# Exploring a minibinder interface, swap by swap

The target is a bacterial DUF4879 domain-containing protein.

Target sequence: MKKNKLAILLSLASLFGVNAYAQTEKPQEAPAAKNALTAQSQLLPNPESPIRADEKALDIKSEIAYIPAPPLTNMWVYAVGSTTCGWEYTSNLPVTNCDHGGNLLRAAVLEIGYGFNPIAGMNGVTLPGSMYSSTPVCITGGYYTWPCAAGQIVVGSLKEYSLDGYQNGLFRYQNTSTNWPHNTISTQINIR

Starting minibinder: MKKDENEEEFFSLLYQLSVKYGNGDPPQVIKKLTKEELKELKEKLKKSDLNPSIKSKFQKYLDR

All structures and binding effects here are model predictions, and none has been measured in an experiment.

## Helix 1 and its neighbors

Trial 1. If the binder carried F11→V/P26→N, would it bind more strongly?

Result: No, predicted binding weakens sharply. The binder's F11, in helix 1, and P26, in helix 2, both rest against the target's F116, and F11 also reaches target T178. The variant cannot be docked reliably. Losing nonpolar cover for F116 is a plausible cause, though neither swap is isolated.

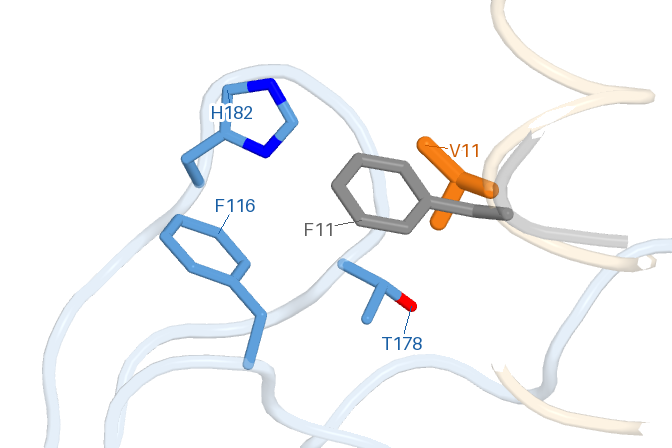
F11→V laid onto the earlier pose near target F116, T178 and H182, with the old side chain gray, the new one orange and target residues blue. Throughout, dashed lines are the polar contacts of just the one model drawn; the text counts only contacts that most of the models share.

Trial 2. Would S12→D, in helix 1, count as an affinity-maturing change?

Result: Yes, predicted affinity improves. Serine hydrogen-bonds to the backbone of target I67. Aspartate instead bonds to target Y66 and the A69 backbone while nestling against Y66 and P68. The binder's Y15 and Q16 also gain contacts on this loop, suggesting a closer fit. D12 joins the best design so far, on which each new trial builds.

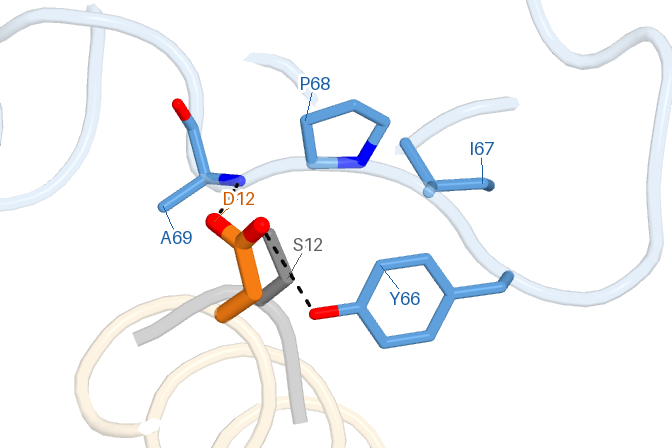
S12→D beside target Y66, I67, P68 and A69.

Trial 3. Does binding rise after V19→N, further along helix 1?

Result: No, it is predicted to fall. Both side chains lie against the target's V154, but a polar amide that finds no hydrogen bond is probably a poorer neighbor than valine. Binder Y15 gains contact with V154, while binder P26 leaves target F116.

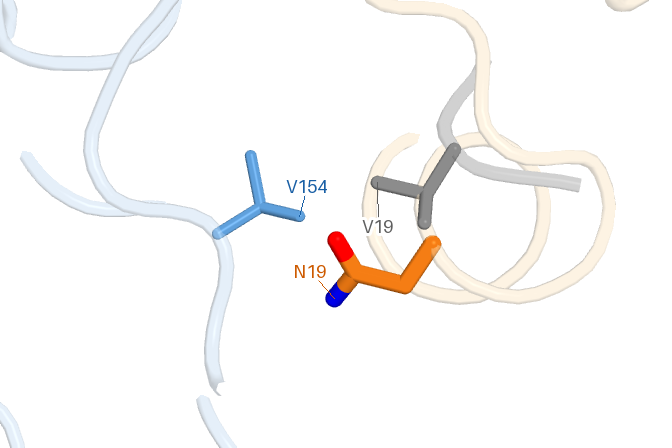
V19→N next to target V154.

## The binder's loops and flanking helices

Trial 4. What does M1→Q/G22→Q/I54→H do to affinity?

Result: It leaves predicted affinity about unchanged. Binder position 1 only grazes target W180 either way. In the loop after helix 1, G22 skims target S134, whereas Q22 leans on target P136. In helix 4, histidine takes over isoleucine's contact with target F116. Elsewhere, binder K3 gains W180 and P26 loses F116, so effects may cancel. The swaps are not kept.

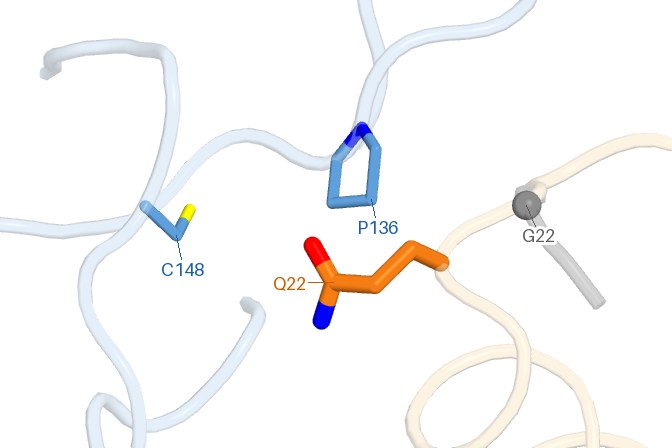
G22→Q near target P136 and C148.

Trial 5. Does G22→Q on its own damage the interface?

Result: Yes, predicted binding suffers badly. Glycine's light touch on target S134 gives way to a complex with no trustworthy arrangement. Since the same swap was tolerated in trial 4, its effect seems to depend on the surrounding sequence, and the contacts do not say why.

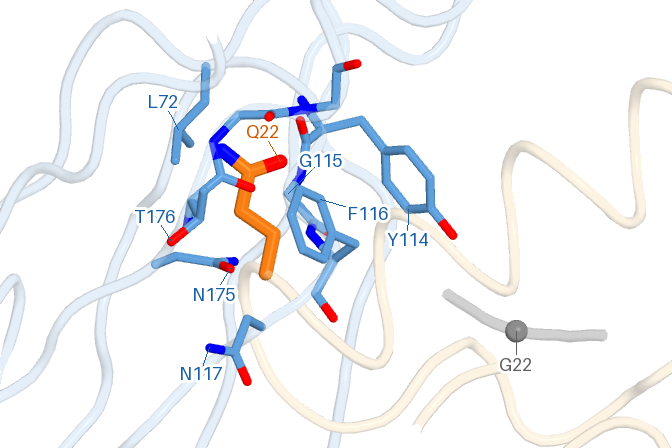
G22→Q laid onto the earlier pose, with target Y114, F116, N117 and T178 among the residues drawn.

Trial 6. Does binding survive E7→M/V19→N, both in helix 1, intact?

Result: No, it is predicted to weaken greatly. Methionine trades E7's hydrogen bond to target H182 for nonpolar contact with H182 and F116, and N19 only brushes target V154 and its neighbors. The binder shifts, gaining contacts at target W180, but its L14 and S18 leave target Y114 and its D25 leaves target M131. Either swap could contribute.

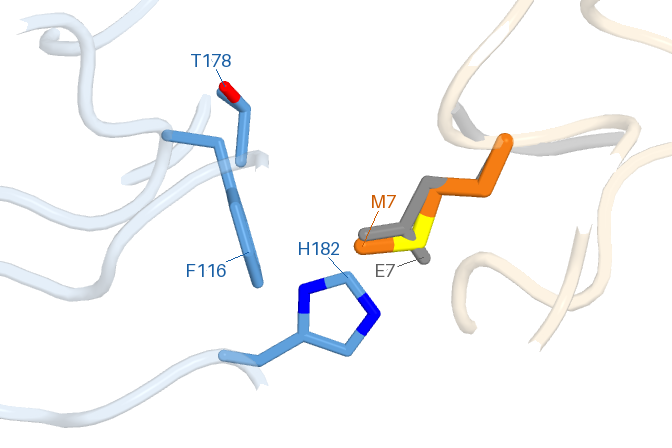
E7→M near target F116, T178 and H182, with the old binder laid onto the new pose.

Trial 7. If the loop before helix 2 carried D25→T, would binding get stronger?

Result: No, the model expects it to be far weaker. The binder's D25 forms a salt bridge with target K159 and sits against target P118 and M131. With threonine, no dependable binding mode emerges. A neutral side chain cannot replace the charge pairing, which may be what steadies this version of the loop.

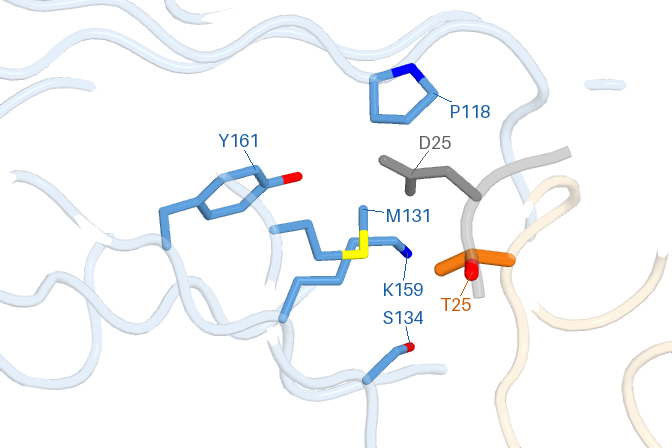
D25→T among target P118, M131, S134, K159 and Y161.

Trial 8. Would E7→D/I54→P mature affinity?

Result: No, predicted affinity erodes severely. The binder's E7 had bonded to target H182 and its I54 had covered target F116, but the variant has no credible placement. Aspartate shortens the reach and proline tends to disrupt helices, so there are two suspects.

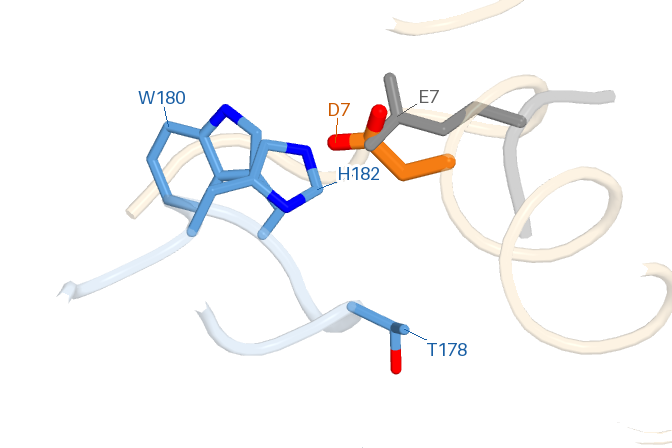
E7→D laid onto the earlier pose near target T178, W180 and H182.

Trial 9. Does binding rise after V19→N/G22→Q/G24→A?

Result: Yes, it is predicted to rise. N19 now hydrogen-bonds to the backbone of target V154, where valine offered only nonpolar contact. Q22 bonds to the backbone of target Q152, which glycine never did. Position 24 moves from skimming target M131 and S134 to lightly touching a patch that includes Y114, V154 and G156.

V19→N and G22→Q each lowered predicted binding alone. Alanine may restrict the loop so that both amides find partners, but it is not tested by itself. All three swaps are carried forward.

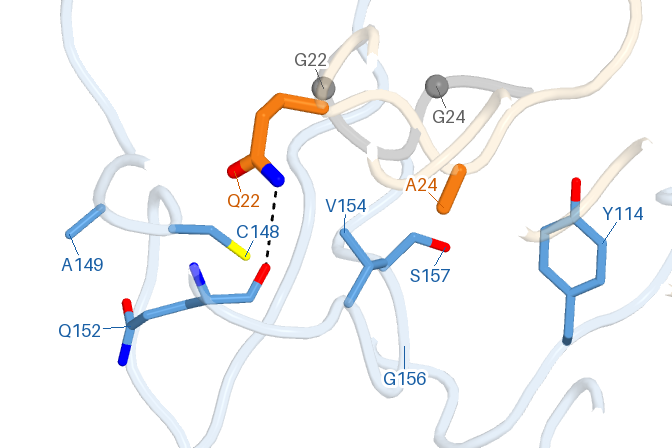
G24→A and G22→Q near target Y114, A149, Q152, V154 and G156, with the old binder laid onto the new pose.

## Along helix 1 and into the loop

Trial 10. What does E7→M alone do to affinity?

Result: It lowers predicted affinity. Glutamate both touches and hydrogen-bonds to the target's H182, while methionine only touches it. Binder F11 also loses H182, and new contacts elsewhere do not compensate. The histidine appears to prefer a polar partner.

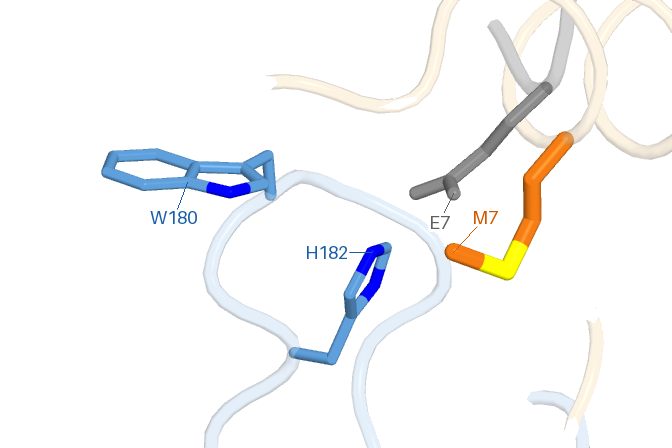
E7→M beside target W180 and H182.

Trial 11. Does Q16→P damage the interface?

Result: Yes, predicted binding suffers heavily. Glutamine hydrogen-bonds to the backbone of target I67, whereas proline merely grazes target Y66. Binder D12 loses its bond to target A69, and binder L14 lets go of target Y114. Proline lacks the backbone NH a helix relies on, so distortion of helix 1 could explain the wider losses.

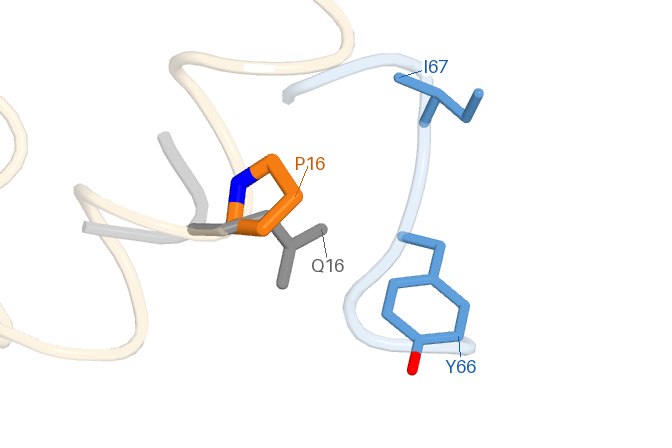
Q16→P near target Y66 and I67.

Trial 12. Does binding survive N23→P/K44→L intact?

Result: No, it weakens markedly in the prediction. Loop position 23 swaps a faint contact with target S134 for one with P136, and position 44, in helix 3, stays clear of the target. Binder Q16 loses its bond to target I67. Proline may constrain the loop awkwardly, but an effect of leucine on the fold cannot be excluded.

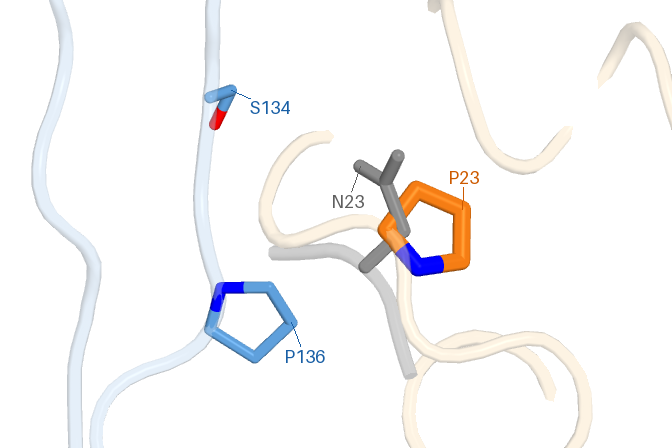
N23→P near target S134 and P136.

## Helix 4, the chain ends and the wider interface

Trial 13. If helix 4 carried I54→H/K57→R, would binding get stronger?

Result: Yes, it is predicted to strengthen. Histidine keeps isoleucine's contact with target F116, and arginine keeps lysine's hydrogen bond to target N117. A ring may suit F116, and arginine offers more bonding geometries, but neither swap is isolated.

The visible changes lie further away. Binder Y15 gains target Y66, and binder Q22 gains target A150 and a bond to the A149 backbone, while D12 and L14 give up their holds on target A69 and Y114, respectively. Both swaps enter the best design so far.

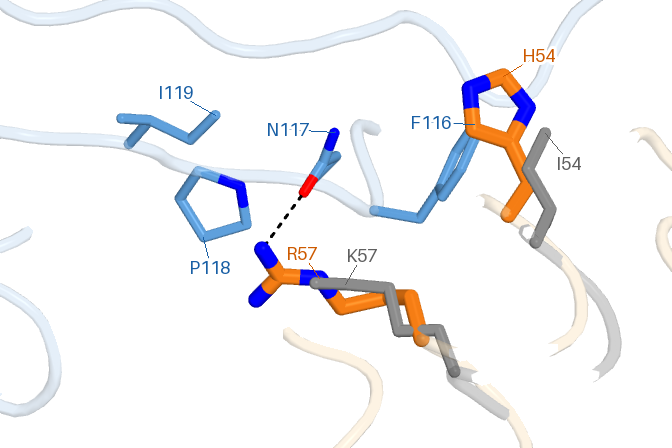
K57→R and I54→H beside target F116, N117, P118 and I119.

Trial 14. Would M1→Q/Q16→V/P27→E be an affinity-maturing change?

Result: No, computed affinity drops. Binder position 1 still skims target W180, and position 27, in helix 2, makes no lasting contact. V16 brushes target A65 to I67, where glutamine grazed only I67. The binder moves, undoing the Y15 contact with target Y66 and the Q22 bond to target A149. No single swap can be blamed.

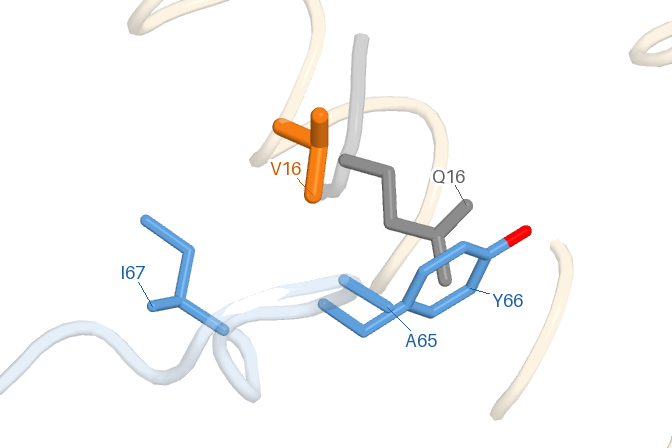
Q16→V near target A65, Y66 and I67.

Trial 15. Does binding rise after R64→Q, at the binder's C-terminus?

Result: No, it falls in the model. Neither side chain holds on to the target. Even so, binder Y15 loses target Y66 and Q22 loses target A149 and A150, as D12 and L14 regain earlier contacts. Nothing local explains this.

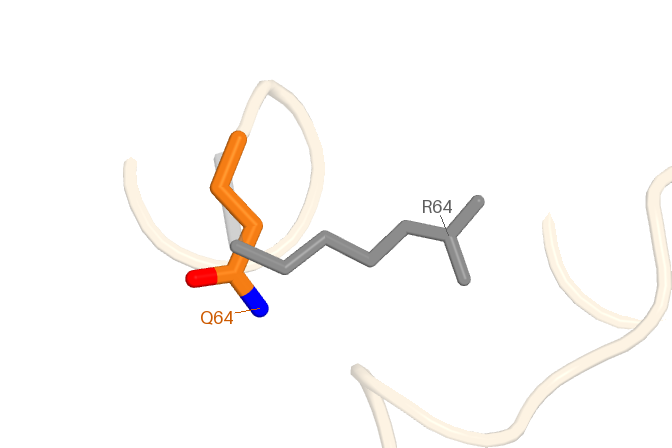
R64→Q, with no target residue close enough to draw.

Trial 16. What does E7→D/R57→K do to affinity?

Result: It lowers the expected affinity. The shorter side chains keep their hydrogen bonds to target H182 and N117, but D7 no longer lies against H182. The binder shifts, and its K3, Y15 and Q22 lose target W180, Y66 and A149, respectively. Reach may matter at either swapped position.

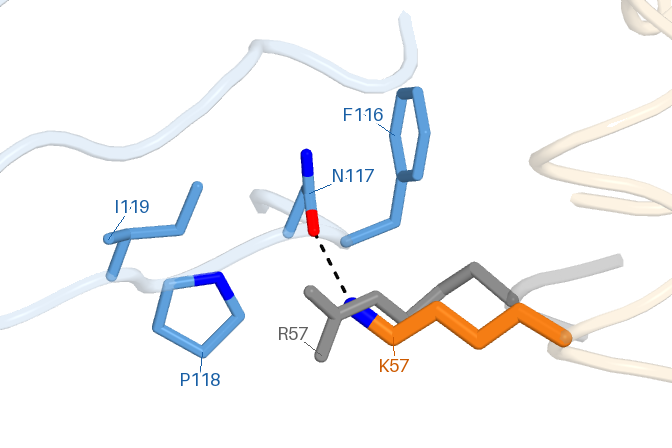
R57→K beside target F116, N117, P118 and I119.

Trial 17. Does M1→I, at the binder's N-terminus, damage the interface?

Result: Yes, binding is predicted to suffer. Isoleucine settles against target W180, which methionine hardly reached. However, binder Y15 again loses target Y66, and Q22 loses target A149 and A150. A better local contact apparently does not outweigh these distant losses.

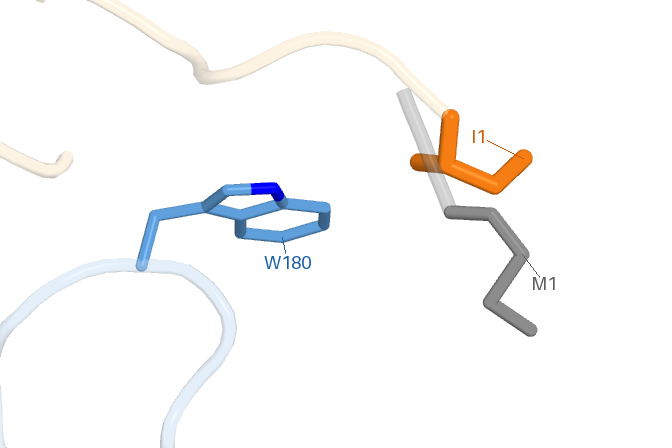
M1→I next to target W180.

Trial 18. Does binding survive N23→A intact?

Result: No, predicted binding weakens. The binder's N23 lightly touches target Y114, P136 and V154, while alanine grazes only P136. The binder repositions, with the same Y15 and Q22 losses as before. Asparagine may help shape the loop that presents Q22.

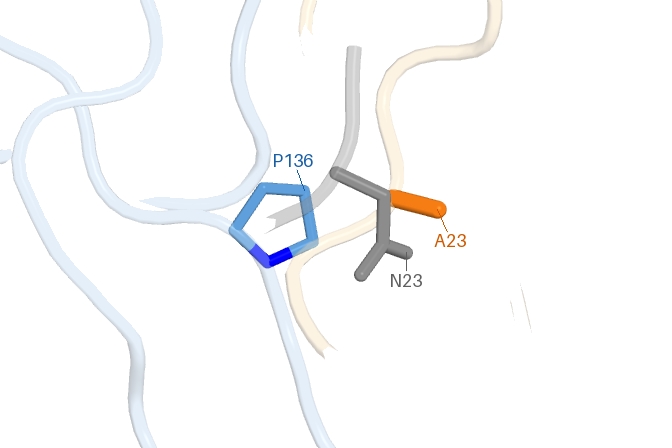
N23→A near target P136.

## What this target wants

The best design overall comes from trial 13 and carries S12→D/V19→N/G22→Q/G24→A/I54→H/K57→R. It is predicted to bind far better than the start, with a confidently modelled interface.

Final minibinder: MKKDENEEEFFDLLYQLSNKYQNADPPQVIKKLTKEELKELKEKLKKSDLNPSHKSRFQKYLDR

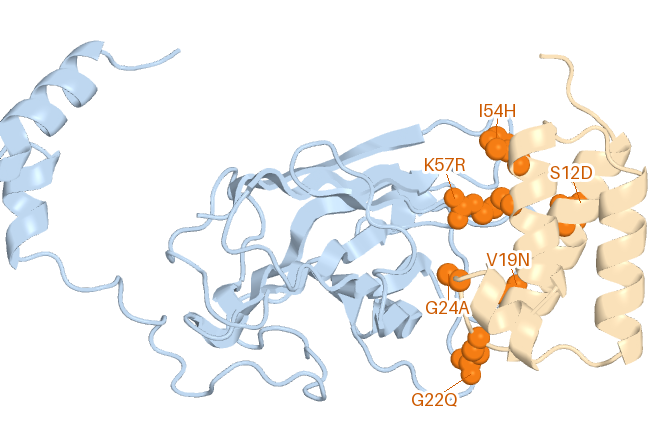
The final complex, with the target pale blue, the binder pale orange and side chains that differ from the start as orange spheres.

The predictions favor rings around the target's F116, supplied by binder F11, P26, H54 and F58. They also favor an aromatic side chain at binder position 15, spanning target Y66 to P70 and Y114, with aspartate nearby at 12.

Around those contacts, the model prefers polar groups with enough reach: binder E7 for target H182, R57 for target N117, and Q22 for the backbone of target A149, G151 and Q152. Q22 is favored as part of a set with N19 and the small A24, with N23 and D25 left in place.

The predictions argue against methionine at binder position 7, threonine at 25 and proline at 16. Prolines at 23 and 54 are also suspect, though tried only in combination. Changes at the chain ends deserve caution too, since even these can cost the Y15 and Q22 contacts that mark the best design.